# Substitutions in a minibinder against ACR

The target was ACR, from Roseobacteraceae.

Target sequence: MGSRIAALSIVFGLWAGAGCATDDMADDLAPQGDHSQIPATAEDPSAAAAHAGDDAASETPGELTPLAPIGQEAAAVTPPDPDAPECKADTLFIRGDFGLARFNVAVAETPEERNQGLMFVEQMPMSTGMLFVYPSQRPVAFWMKNTLIPLDMIFADQHGVVVDVHENAVPGDLTSIPSAEPAQYVLEVNGGLTRLLGISEGDQLNHQAITEAAWPCRIAAE

Starting binder sequence: MKFKIDEEQIKEVIEEENYIEIKFKNLSKEEKEELIRQYLEMYDKDDIEIELFVLKNKIIILQ

The two are predicted to dock like this:
């Protein structure tokens, strides 16, 4: 139970610096000096994902899309927002009525990466997640095979707009969890976090992998 | 660059093992947007060593 900010002013001055904290022995997710992905070491059980099955269809180019060709595609490219965050491969933002959240993410783009996902991960920092990227918007389904921690699954459409949230997926549960709506991006974060933050349908994801984003990140000018 | 919070807006500060929660009295939409803007500016300049969530009437600072 916190009492008062024993150091409200100190928190901002000192913490903006750096040297706070001693942290965290589990920051293996801290990039290993580069834009790397989360390494899949033998000690780190995040090497495998519990996402069976759906990848077979997702490898096919988006030919599975319905024949609804037009209309909605016209808004694919949004002009740069000068207030949008700069694109960085390991950083994803979500904004909505709830506010703003920033996550350090690994990106799972290949079928193998998506199938591995967060399997065997024993704990994950609150601000860490995994962004699953599919070649096109499609029905997707997930499971919790070999997944040791509860996860929230945030399903987003081709524009990075949240269309479904599955809360507190149960570790180890092999029951298929289909998205309620077709999705192209799925963000997995610690279970319970979407409710704590207030993340819901209509919120917008921001990451460079979302190529037709409703809220695109900004490419740095040269 | 420092993250600026108006101390008069603070209702309560709760310190937990892994995070600090700063609750506000009644943050307007504009005030919340300004906090977000400041955070994104610090992010763009690689000045962020503090991870946080900006929420409806509070922020959560991760330790």

All structures and effects on binding described here were computed, and none was measured.

## The binder's helix, first strand and loops

The first candidate carried I10V/Y43E. In the starting design, the binder's loop residue I10 touched target L8, while its helix residue Y43 lay against target P85, E86, K88, T91 and F93 and formed hydrogen bonds with E86 and K88. Predicted affinity was lower. The complex could not be modelled with confidence. Trading an aromatic ring for an acid near target E86 is a plausible cause, although the two substitutions were not separated.

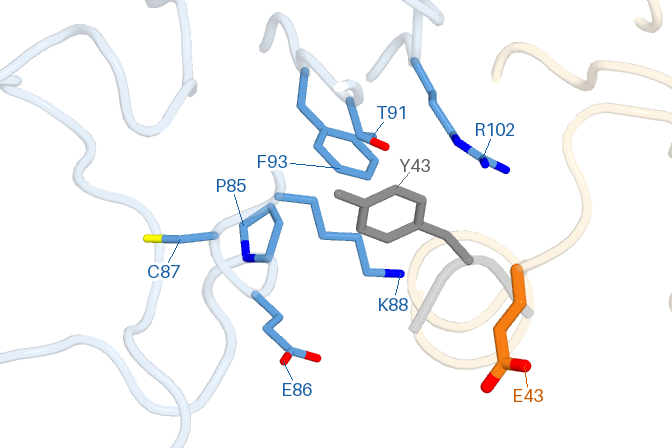
Y43E beside target P85, E86, K88 and F93, with the old side chain gray, the new one orange and target residues blue. The close-ups each come from a single predicted structure, whose polar contacts are dashed; the text follows the consensus of the predictions, so the two can differ.

V13I enlarged a residue in the binder's first strand that had no consistent contact with the target. It was predicted to be harmless but brought no gain, so the starting design remained the parent. I13 also found no steady partner, while the binder shifted and its F53 lost contact with target S127.

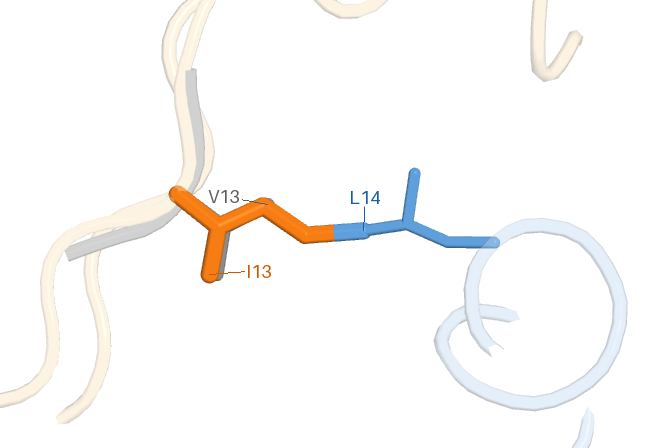
V13I near target L14, with the old binder laid onto the new pose.

I50M replaced a binder loop residue that rested against target W15 and A16. Predicted affinity was about the same, and the substitution was not kept. M50 made no lasting contact, which suggests that the original packing contributed little.

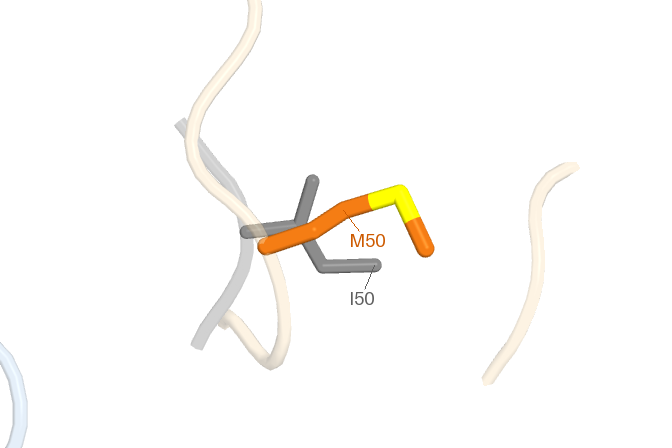
I50M, with the old binder laid onto the new pose and no target residue close enough to draw.

V13M returned to the strand valine that lacked a steady target partner. This candidate was a far poorer predicted binder, and it had no reliable placement on the target. The contacts do not explain why. Valine and isoleucine are both β-branched and suit strands, so methionine may have supported the binder's own fold less well.

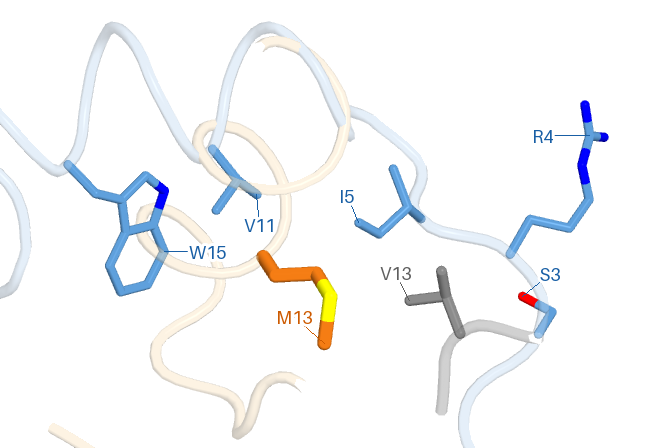
V13M laid onto the earlier pose, near target R4, I5, V11 and W15.

I48V/I50L changed two binder loop residues: I48, which had no regular target contact, and I50, which touched target W15 and A16. The modelled interface neither improved nor deteriorated, and the parent stayed. V48 grazed target R102, and L50 kept only W15. Binder E7, N18 and Y39 gained contacts with target A6, M126 and F93, respectively, perhaps offsetting the loss of the salt bridge between binder E51 and target R102.

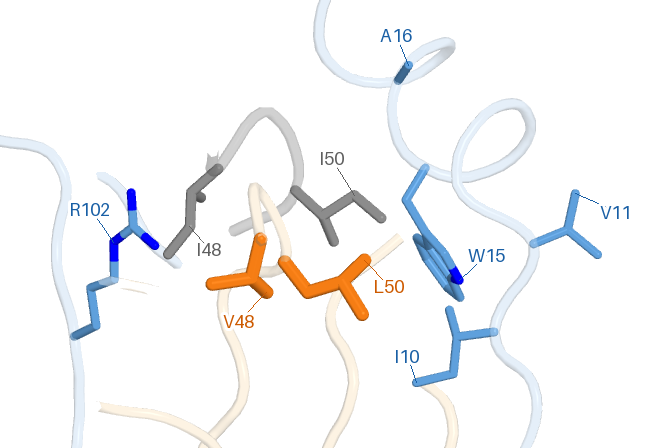
I48V/I50L with target V11, W15, A16 and R102.

Y43K removed the helix tyrosine from the target patch around P85, K88 and F93. It was predicted to weaken binding greatly. No dependable pose emerged, and the lysine may have been repelled by target K88. Since candidates with either charge at position 43 fared badly, however, the simpler inference is that this patch favors the ring's broad packing surface and its hydroxyl group.

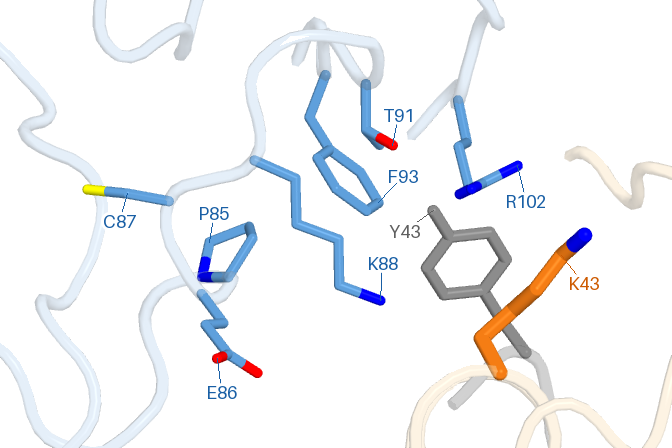
Y43K among target P85, E86, K88, T91 and F93.

## The paired strand and the loop before it

F53Y/V54I altered the binder's third strand. F53 had contacted target A101, F103, M126, S127 and L197, and V54 had shared a backbone hydrogen bond with target L100. The modelled interface improved, and this candidate became the parent. In a shifted pose, Y53 kept that packing except for S127 and added a hydrogen bond to the backbone of target M126, while I54 preserved the bond to L100. This comparison alone could not assign the gain to either substitution.

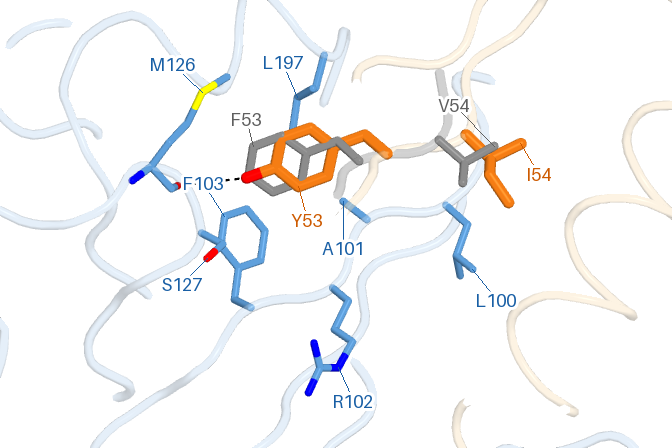
F53Y/V54I against target L100, A101, F103, M126 and L197.

I54V restored valine at the position bonded to the backbone of target L100, leaving Y53 in place. Predicted affinity was far lower, and the binder could no longer be placed with confidence. Isoleucine therefore appeared important, at least beside Y53. Its extra methyl group may steady the strand, but the backbone bond, which either residue can make, does not explain the difference.

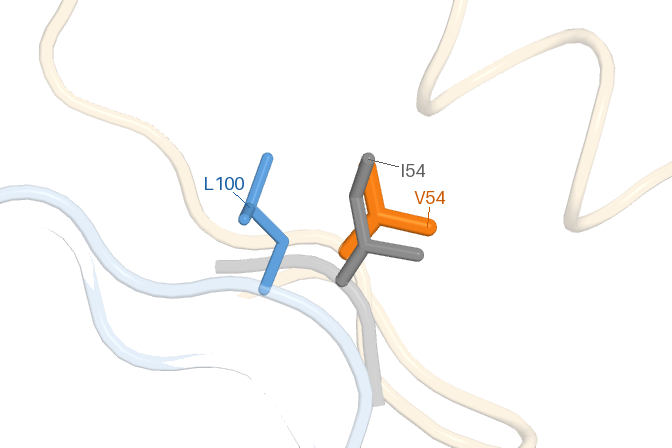
I54V beside target L100.

I50R put a charge on the loop residue that, in this parent, touched target F12. The candidate was an equally good predicted binder and was not carried forward. R50 still lay against F12, while the pose moved and contacts elsewhere were both gained and lost. The position again seemed indifferent to side-chain chemistry.

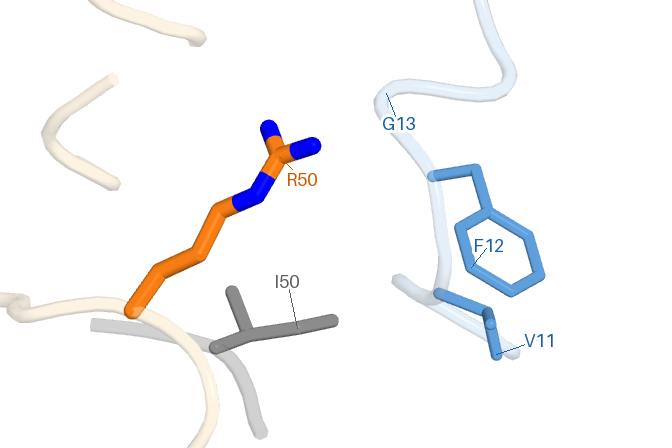
I50R near target V11, F12 and G13, with the old binder laid onto the new pose.

Y53F removed the hydroxyl from a ring that contacted target A101, F103, M126 and L197 and hydrogen-bonded to the M126 backbone. The substitution was predicted to be helpful and was kept. The binder shifted, and F53 retained the packing partners and also reached target L193. This largely nonpolar site may reward ring placement more than a hydrogen bond. The new parent differed from the start only by V54I, which isolated that substitution as a predicted gain.

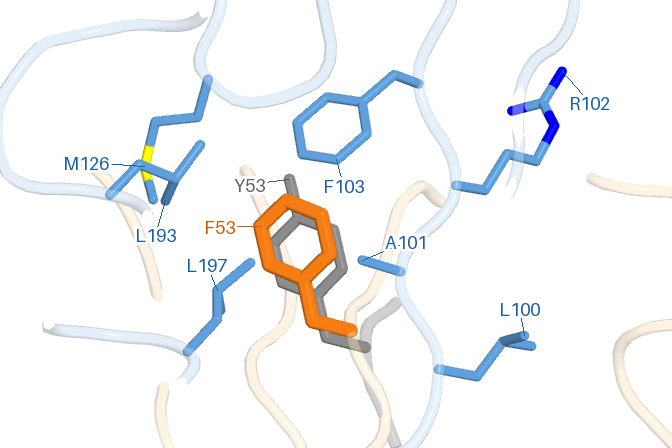
Y53F among target A101, F103, M126, L193 and L197.

## The helix beside the target's D97 loop

K32Y replaced a binder helix lysine that hydrogen-bonded to the backbone of target D97. Predicted affinity was higher, making this candidate the parent. Y32 only brushed target G99 and L100, but the pose shifted and binder K56 gained a hydrogen bond to the D97 backbone. The benefit may have come from this reseating more than from the ring's own light contacts.

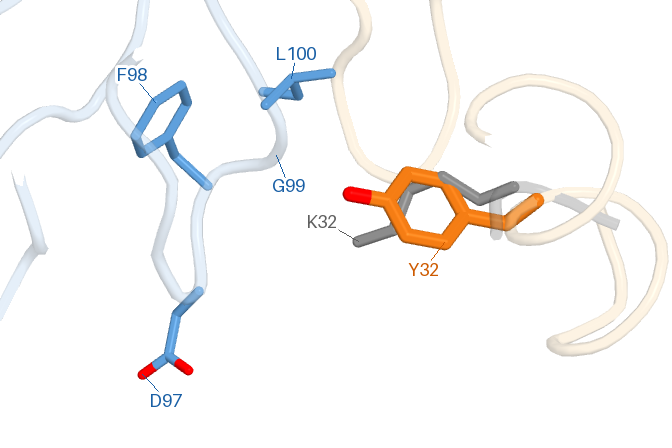
K32Y beside target D97, F98, G99 and L100.

## The surface around target R102 and M126

E51I removed a binder loop glutamate that formed a salt bridge with target R102 and touched S127. The modelled interface deteriorated sharply. I51 touched both residues but could not pair with the arginine's charge. As the binder moved, its F53 lost target M126 and its K56 lost the backbone hydrogen bond to target F98. The salt bridge had vanished without penalty in I48V/I50L, so this wider disturbance probably contributed to the loss.

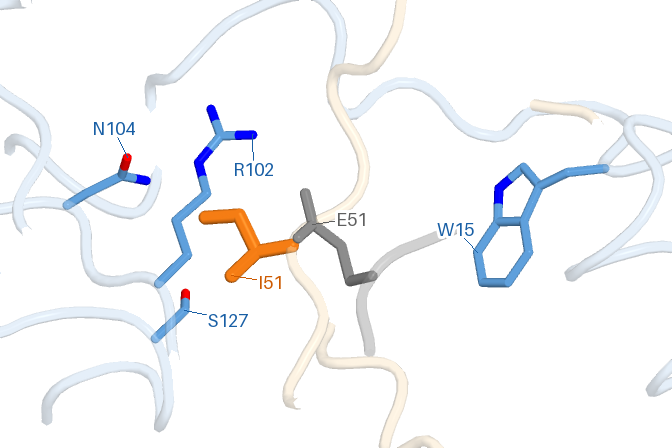
E51I near target R102, N104 and S127.

I48V, now on its own, shortened a loop residue that had come to rest against target R102. It was predicted to be harmful. V48 scarcely reached the arginine, and binder L40 lost contact with target L100. The longer side chain probably mattered once it had a partner, which it had lacked when I48V/I50L was tolerated.

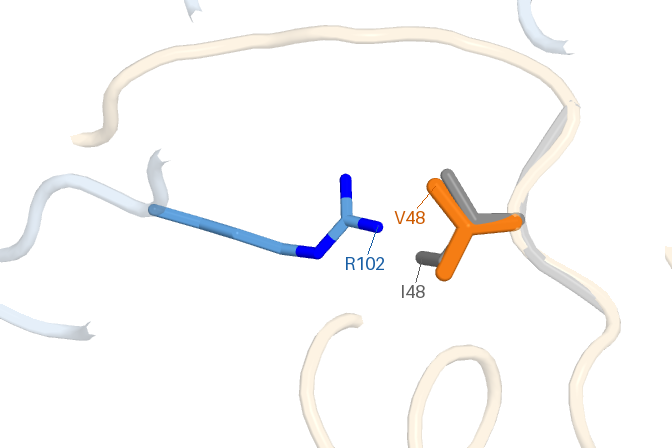
I48V beside target R102, with the old binder laid onto the new pose.

I50L changed the branching of the loop residue that now touched target V11. Predicted affinity hardly moved, and the parent was retained. L50 had no persistent contact, and binder I5 lost target L8, suggesting that these contacts near the target's N-terminus mattered little.

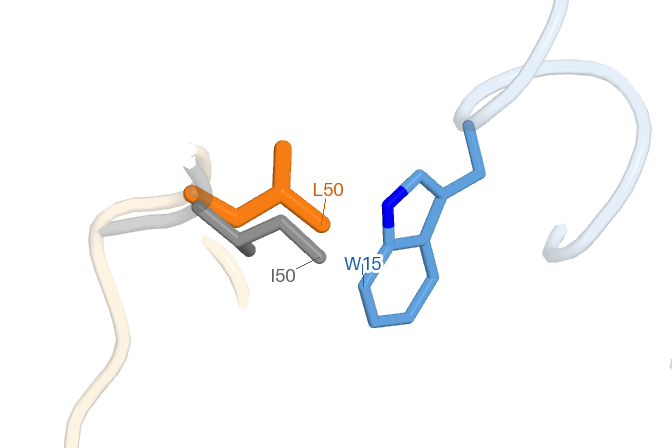
I50L near target W15, with the old binder laid onto the new pose.

Y19R replaced a tyrosine in the binder's second strand that lay against target M126 and L196. It was predicted to be harmless, though no improvement, and was not kept. R19 held on to L196 alone, and binder Y32 settled against target G99. Arginine's aliphatic stem may have supplied enough of the ring's packing.

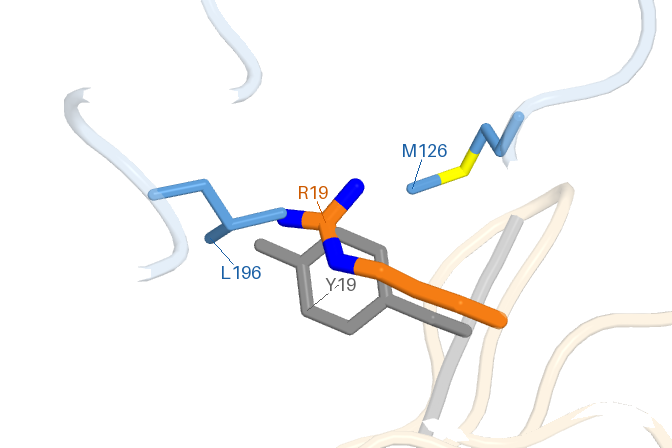
Y19R with target M126 and L196.

I50V/E51F changed both the loop isoleucine touching target V11 and the glutamate that engaged target R102 and S127. The result was a far poorer predicted binder. V50 only skimmed R102, whereas F51 spread over target R102, F103, N104 and S127. As with E51I, binder F53 lost target M126 and binder K56 lost its backbone bond to target F98. That resemblance points to the missing glutamate, although a contribution from I50V cannot be excluded.

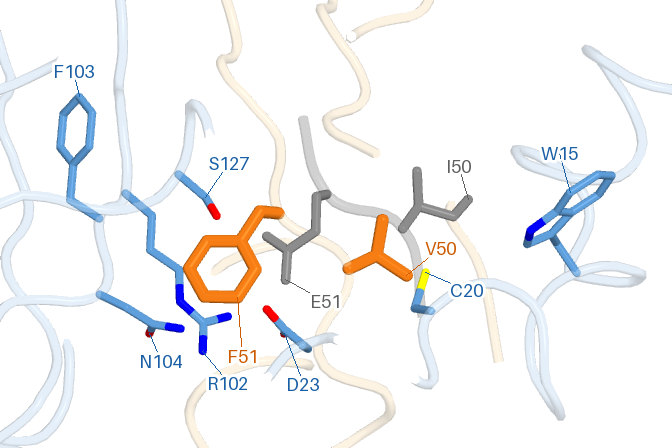
I50V/E51F near target R102, F103, N104 and S127.

## The interface as a whole

The best design carried K32Y/V54I, and its predicted affinity was far higher than that of the start. Its interface was modelled with confidence.

Final binder sequence: MKFKIDEEQIKEVIEEENYIEIKFKNLSKEEYEELIRQYLEMYDKDDIEIELFILKNKIIILQ

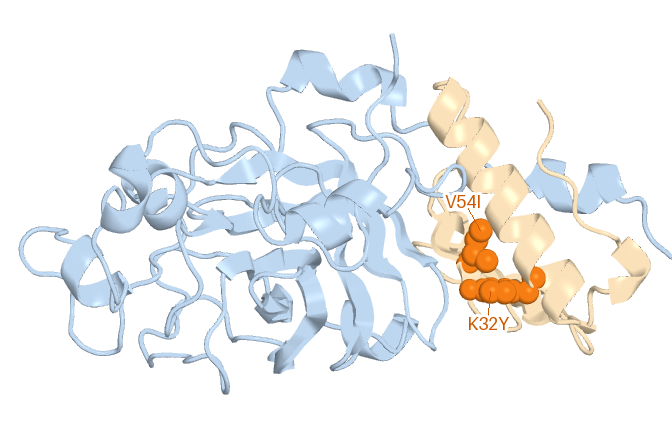
The final complex, with the target pale blue, the binder pale orange and the K32Y and V54I side chains as orange spheres.

The predictions favor a binder that pairs its backbone with target F98 and L100 through positions 56 and 54, with isoleucine preferred to valine at 54. Alongside, they favor phenylalanine over tyrosine at 53, facing target A101, F103, M126, L193 and L197. Binder L55, I60 and L62 extended this nonpolar surface but were not varied.

On the binder's helix, the predictions favor tyrosine at 43 for the target patch around P85 and F93, and tyrosine over lysine at 32. Near target R102, they favor glutamate at binder position 51 and isoleucine at 48. Binder positions 19 and 50 tolerated substitution but offered no gain. The changes to avoid, on these predictions, are a charge at 43, methionine at 13, a shorter side chain at 48 or 54, and a hydrophobic residue at 51, even one that touches more of the target.